Q: What chemical problem does this site on an AAA+ ATPase domain-containing protein pose for a minibinder?

The target sequence is: MRKAPVSQRQRTQQHGRPDLLDPHRYSLQMPGSSRGQRKGTTQTGAGRKTESEDEIRRRVSRLRCDSGMRGRFLERTFSNYLTPDERTAKAKETAMRYAQNFDNMGQKKNGLFILGDIGVGKTHLAAAIANDLIQRGRPVICMTMIDMLARIKATYDKREISEGEILRVYETVPLLIIDDMGKEPPTDWGVSKIYAIINARYEGYKPTIVTSNYTDTELEKRLTPQNGDDMTARATVDRLREMCEALVMEGQSWRSR

The starting binder is: MTEEEKRKEMEESLKELKKITKEKIKNSGSKKETKELKDIYFVIKIWIKMVKLGEHKGLYFPQ

Backbone model:
Amino acid sequence: MRKAPVSQRQRTQQHGRPDLLDPHRYSLQMPGSSRGQRKGTTQTGAGRKTESEDEIRRRVSRLRCDSGMRGRFLERTFSNYLTPDERTAKAKETAMRYAQNFDNMGQKKNGLFILGDIGVGKTHLAAAIANDLIQRGRPVICMTMIDMLARIKATYDKREISEGEILRVYETVPLLIIDDMGKEPPTDWGVSKIYAIINARYEGYKPTIVTSNYTDTELEKRLTPQNGDDMTARATVDRLREMCEALVMEGQSWRSR
Amino acid sequence: MTEEEKRKEMEESLKELKKITKEKIKNSGSKKETKELKDIYFVIKIWIKMVKLGEHKGLYFPQ
């Protein structure tokens, strides 16, 4: 981690770093460094060194070079979500409350099921929540169901990483966002893996966000493999209904209410 | 910056974050906080492997 750096030659032209913006927020966004509001019973780290925090800030600056979705995903915030009507304004308020209360949520309904027509900003709201949590030091996974399954398949030919390790990542990350669920139907293998992930998060009370163009009832059909029965798909959606509050972004009724 | 250079920079940053997280585990005061930190440590460890394999899209770390 670099020191107060703007006194250094790397300042600023900023090439995306780092001058880093030393907002105190870096420190608060590192895993565990959002301890400024210790929730629950924790013994504070009152003796933690200032040098350690400077190192953390520097290291966080280096993490800005992540995935190819980085720029567009990271640009979507609550402040730039457009609210041309009352429904989008209410959806924004609901998403903001979810993010604000994330560290203090109970076990019940600690996820969101965001649904609505194409173009109403479902992915934007999910990304805005993610960005807020990232700034508080929480890692977030955001992937489509197909990409999640592709990463699991990639382990089958690789000795460096196992299926169990990838599943455990999906099962334990502080926030999992499954974007655009139901767009393409899975195989029997695929729906069984998604069920395993969702069920593990259900059992562990892990917050999960799903975005979809489909109602929960339509998702049961969309997640049913061709030529397979619908039992695993129904079980998956049943878990999501129990885990998630619905955030409906259109005038249609929420069918599972 | 090339995609390979971006990948190597990400790998090094994750290795540093891994070290920071391990230190926080040593200094953690509660079982709940320790468990959460260990889960995060595991996520970082596996994501380093994913970065090396070119399979790392979708995980976002604090900026």

A: The binder must cover hydrophobic side chains and pair with an exposed strand edge while accommodating the charges around them. Its second helix lies across target I141 and V169, and its tail hydrogen-bonds to the backbone of target V140 and C142. All structures here are computed, so every effect on binding is a prediction, not a measurement.

Q: The first candidate combines binder mutations K19I and H56Y. Neither original residue keeps steady contact with the target. How does it fare?

A: It ranks better and becomes the best design so far. In the first helix, I19 grazes target R59, while Y56 in the tail rests against target M69, and the binder shifts. The added hydrophobic contact may help, but neither mutation is tested alone.

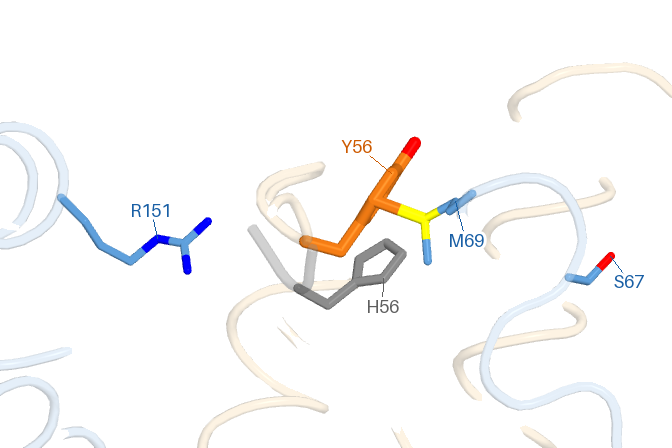
H56Y is shown with the old side chain in gray, the new one in orange, and target S67, M69 and R151 in blue. Dashes in these pictures mark polar contacts in a single prediction; the text counts only contacts that most of the models share.

Q: What about adding K57L and Q63F in the tail? K57 has a backbone hydrogen bond with target R151, and Q63 brushes target V60, D66 and R70.

A: Predicted binding is far weaker, so both are dropped. L57 meets target I166 and Y170 in a shifted pose, and F63 finds no steady partner. Losing the hydrogen bond and leaving an aromatic ring unpartnered could both contribute.

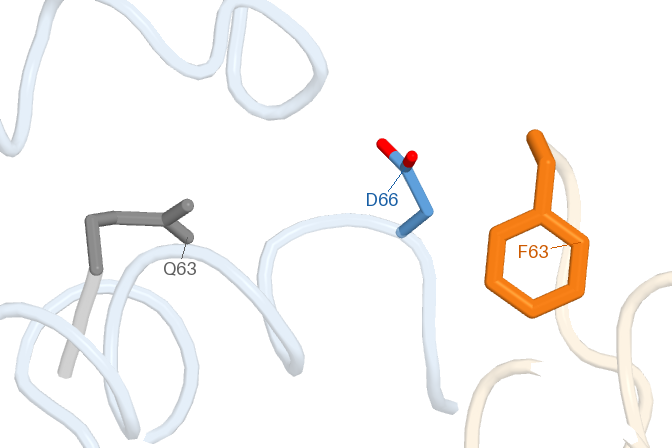
Q63F is shown near target D66, with the old binder laid onto the new pose.

Q: And Y60K with P62L? Y60 lies against target F73, L74 and I134 and pairs with the V140 backbone. P62 covers target G137, R138 and P139.

A: This candidate ranks worse and is set aside. The binder moves, K60 only skims target C142, and L62 has no lasting contact. A charged lysine probably cannot replace the ring in that hydrophobic patch.

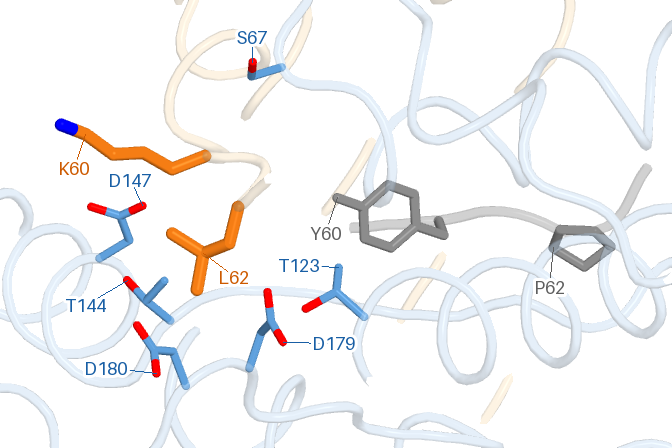
Y60K and P62L are shown with target S67, T123, T144, D147, D179 and D180, with the old binder overlaid on the new pose.

Q: Binder L14 touches target C65, and binder L59 touches target I141. What do L14R and L59M do?

A: The pair is computed to be unfavorable and is not kept. R14 forms a salt bridge with target D66, and M59 reaches target I141 and R151. However, binder S13 loses its hydrogen bond to the target R64 backbone as the pose shifts, which may offset the gains.

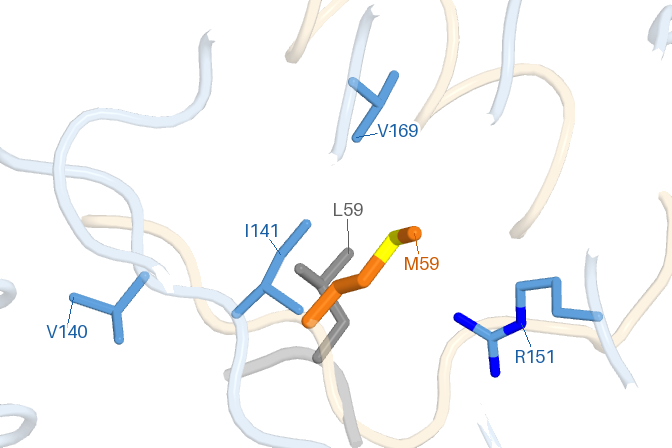
L59M is shown among target V140, I141, R151 and V169.

Q: What if L59E alone replaces that leucine beside target I141?

A: It ranks worse, so leucine stays. E59 makes a salt bridge with target R151, and the binder adopts a different pose. The charge pair apparently does not make up for the lost nonpolar contact.

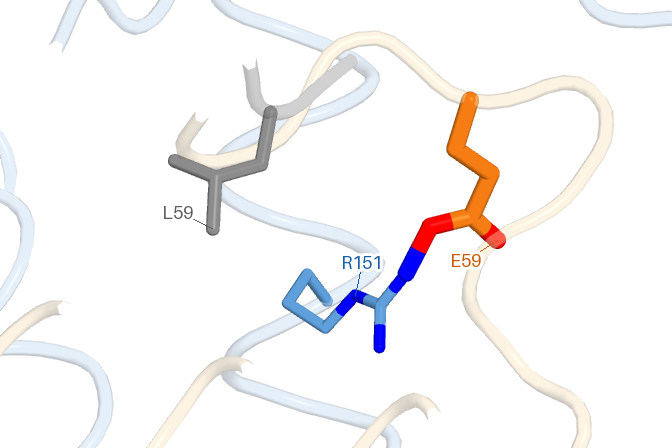
L59E is shown with target R151, with the old binder superimposed on the new pose.

Q: How about E9L with K57L? E9, in the first helix, leans on target R64, and K57 has its backbone bond with target R151.

A: Predicted binding is weaker, and neither is retained. The binder shifts, placing L9 against target R59 and L63, and L57 against target V169. Both candidates carrying K57L lose ground, which suggests that lysine suits this position, though each includes another mutation.

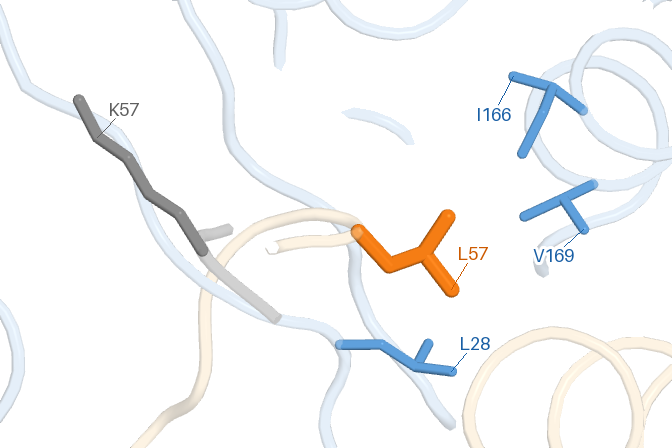
K57L is shown with target L28, I166 and V169, with the old binder laid onto the new pose.

Q: What happens with K24W and Y60F? K24, in the first helix, grazes target I56, while Y60 occupies the patch around target F73.

A: The combination ranks worse and is discarded. W24 contacts target L20 and M30. F60 keeps the patch and the backbone bond, and adds target C142. These contacts do not explain the decline, although the shifted pose costs binder E9 and S13 their hold on target R64.

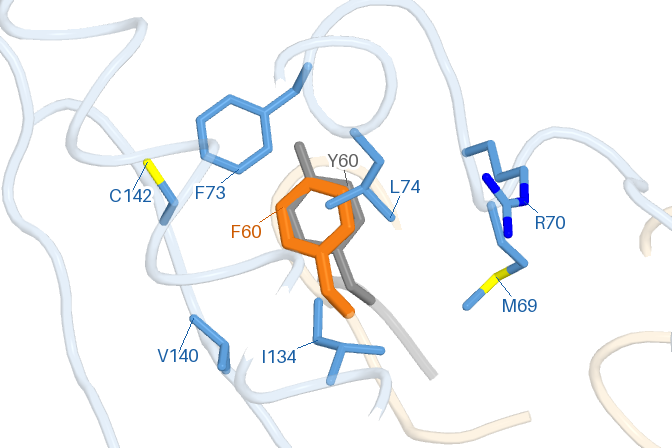
Y60F is shown among target M69, R70, F73, L74, I134, V140 and C142.

Q: In the second helix, W47 rests against target R151. How does W47F do?

A: Predicted binding is stronger, and W47F joins K19I and H56Y in the best design so far. F47 settles on target P139 and I141, and binder E55 gains a backbone hydrogen bond with target R151. The smaller ring plausibly fits this nonpolar surface better, even though the shift sacrifices some first-helix contacts.

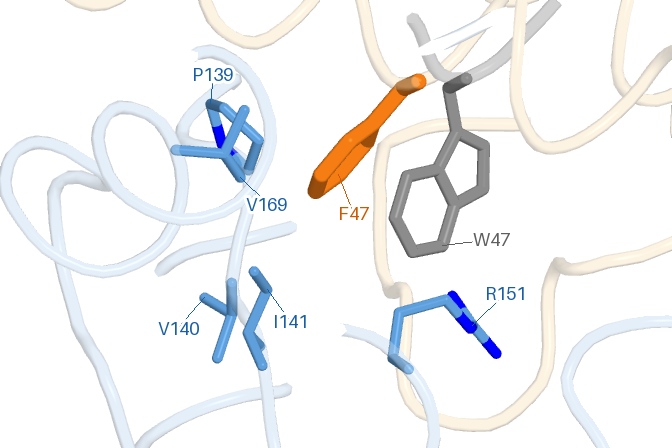
W47F is shown with target P139, V140, I141, R151 and V169.

Q: From there, what about E23G and E33W? E23 has no steady target partner, and E33 just reaches target P18.

A: They are computed to be strongly unfavorable and are left out. G23 makes no steady contact, W33 only brushes target R138, and binder E16 and L17 slip off target L63. Glycine may destabilize the first helix, and tryptophan may remain exposed, but their effects cannot be separated.

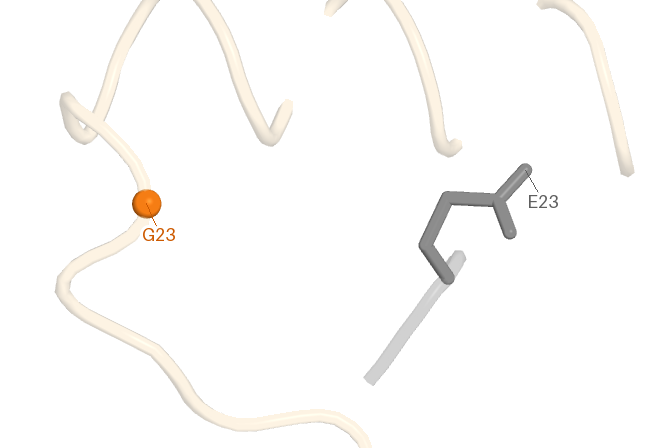
E23G is shown with the old binder overlaid on the new pose and no target residue close enough to draw.

Q: Binder I19 lightly touches target R59. Does I19N matter?

A: The ranking is about the same, so I19 stays. N19 has no steady partner, and binder L17 loses target L63. Position 19 seems peripheral to the interface.

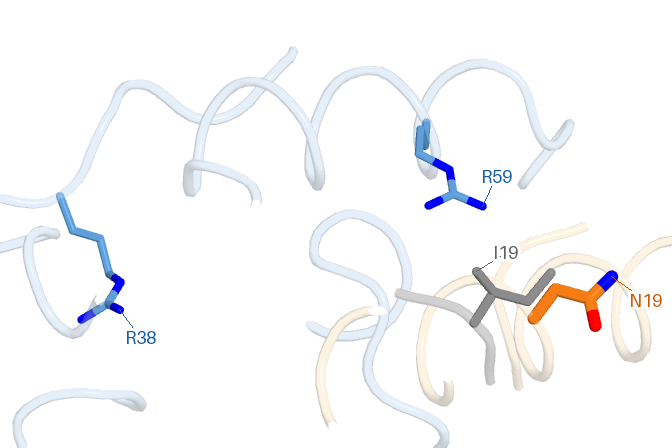
I19N is shown near target R38 and R59.

Q: What does P62L do alone, with the proline now against target I134 and G137?

A: Predicted binding is essentially unchanged, and proline remains. L62 meets target Q135 in a shifted pose. This tolerance points to Y60K as the likelier problem in the earlier pair, although the surrounding design differs.

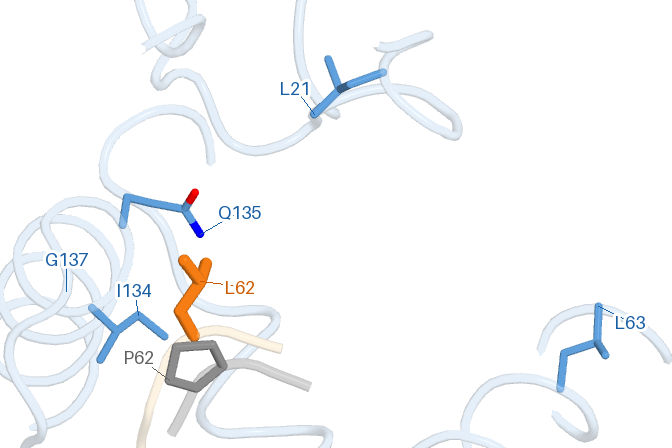
P62L is shown with target L21, L63, I134, Q135 and G137.

Q: And K49S? This second-helix lysine lies along target I161 and forms a salt bridge with target E165.

A: It ranks far worse, so lysine stays. S49 makes only glancing contact with target I161, I166 and V169, and binder F47 loses target P139. Serine probably lacks both the reach and the charge that this spot needs.

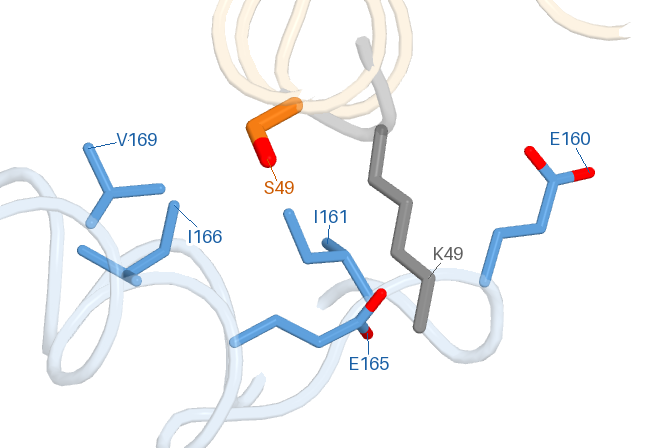
K49S is shown among target E160, I161, E165, I166 and V169.

Q: N27, in the first helix, has no steady target contact. What comes of N27Q?

A: It is computed to be neutral and is not adopted. Q27 also lacks a partner, so the longer amide presumably changes little.

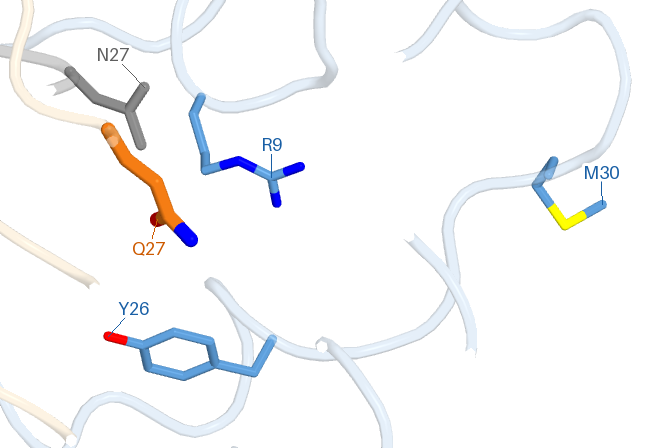
N27Q is shown with target R9, Y26 and M30.

Q: What about I19E, where the isoleucine grazes target R59?

A: It ranks about level, and I19 is retained. E19 also only skims R59, without a salt bridge. Merely placing an opposite charge nearby appears insufficient.

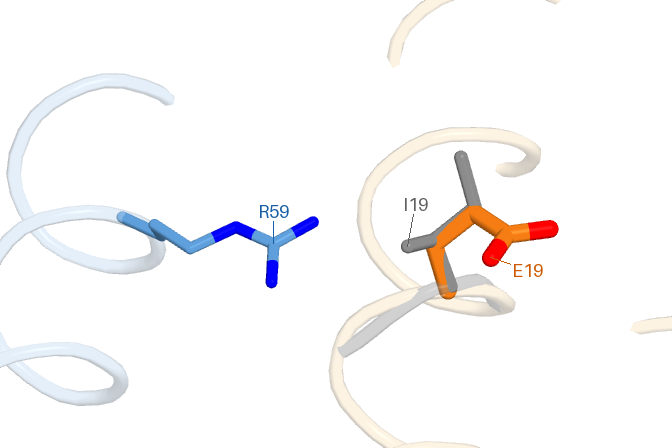
I19E is shown beside target R59, with the old binder laid onto the new pose.

Q: How do L17Y and E33N fare? L17 sits against target L63, and E33 brushes target P18.

A: Predicted binding hardly changes, so neither carries forward. Y17 contacts target G137 and P139 and hydrogen-bonds to the G137 backbone, while N33 has no steady partner. Binder positions 16 and 17 leave target L63, so gains and losses may cancel.

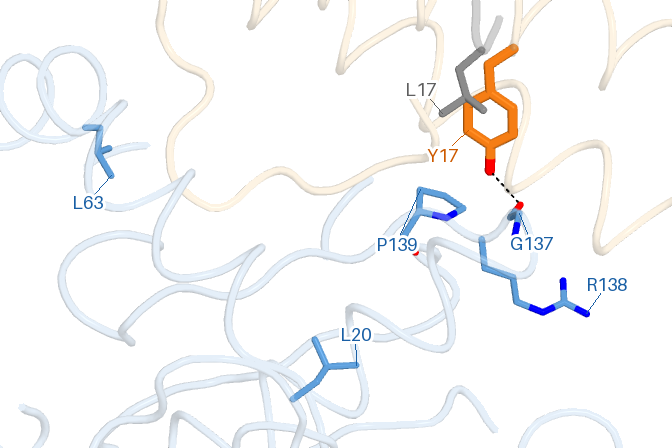
L17Y is shown with target L20, L63, G137, R138 and P139.

Q: Which design is best overall?

A: The one carrying K19I, W47F and H56Y. It ranks far better than the start, and its interface is predicted with confidence.

Its sequence is: MTEEEKRKEMEESLKELKIITKEKIKNSGSKKETKELKDIYFVIKIFIKMVKLGEYKGLYFPQ

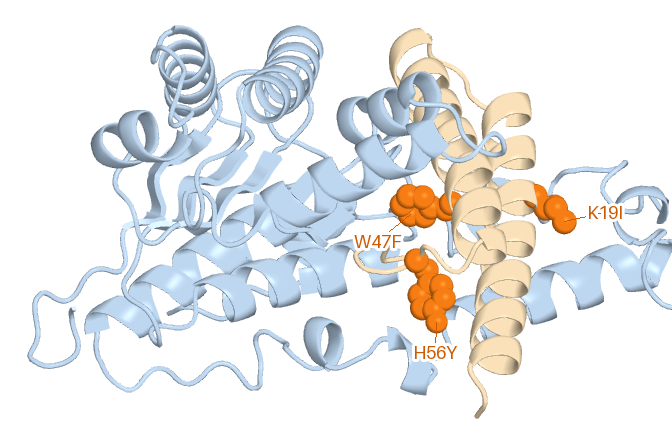
The whole final complex is shown with the target in pale blue, the binder in pale orange, and side chains that differ from the start as orange spheres.

Q: What does this target want from a binder?

A: The predictions favor a hydrophobic face on the second helix, made of binder I40, F42, V43, I46, F47 and M50, with phenylalanine preferred to tryptophan beside target P139 and I141. Complementary charges border it, notably binder K49 against target E165, along with binder D39 against target K206 and binder K57 against target D147.

In the tail, they favor backbone pairing through binder G58 and Y60, leucine at 59, and an aromatic ring at 60 against target F73, L74 and I134. Binder positions 19, 27 and 62 tolerate the single mutations tried. The predictions argue against serine at 49 or glutamate at 59 and, less certainly because the mutations come in pairs, against lysine at 60, leucine at 57 and glycine within the first helix.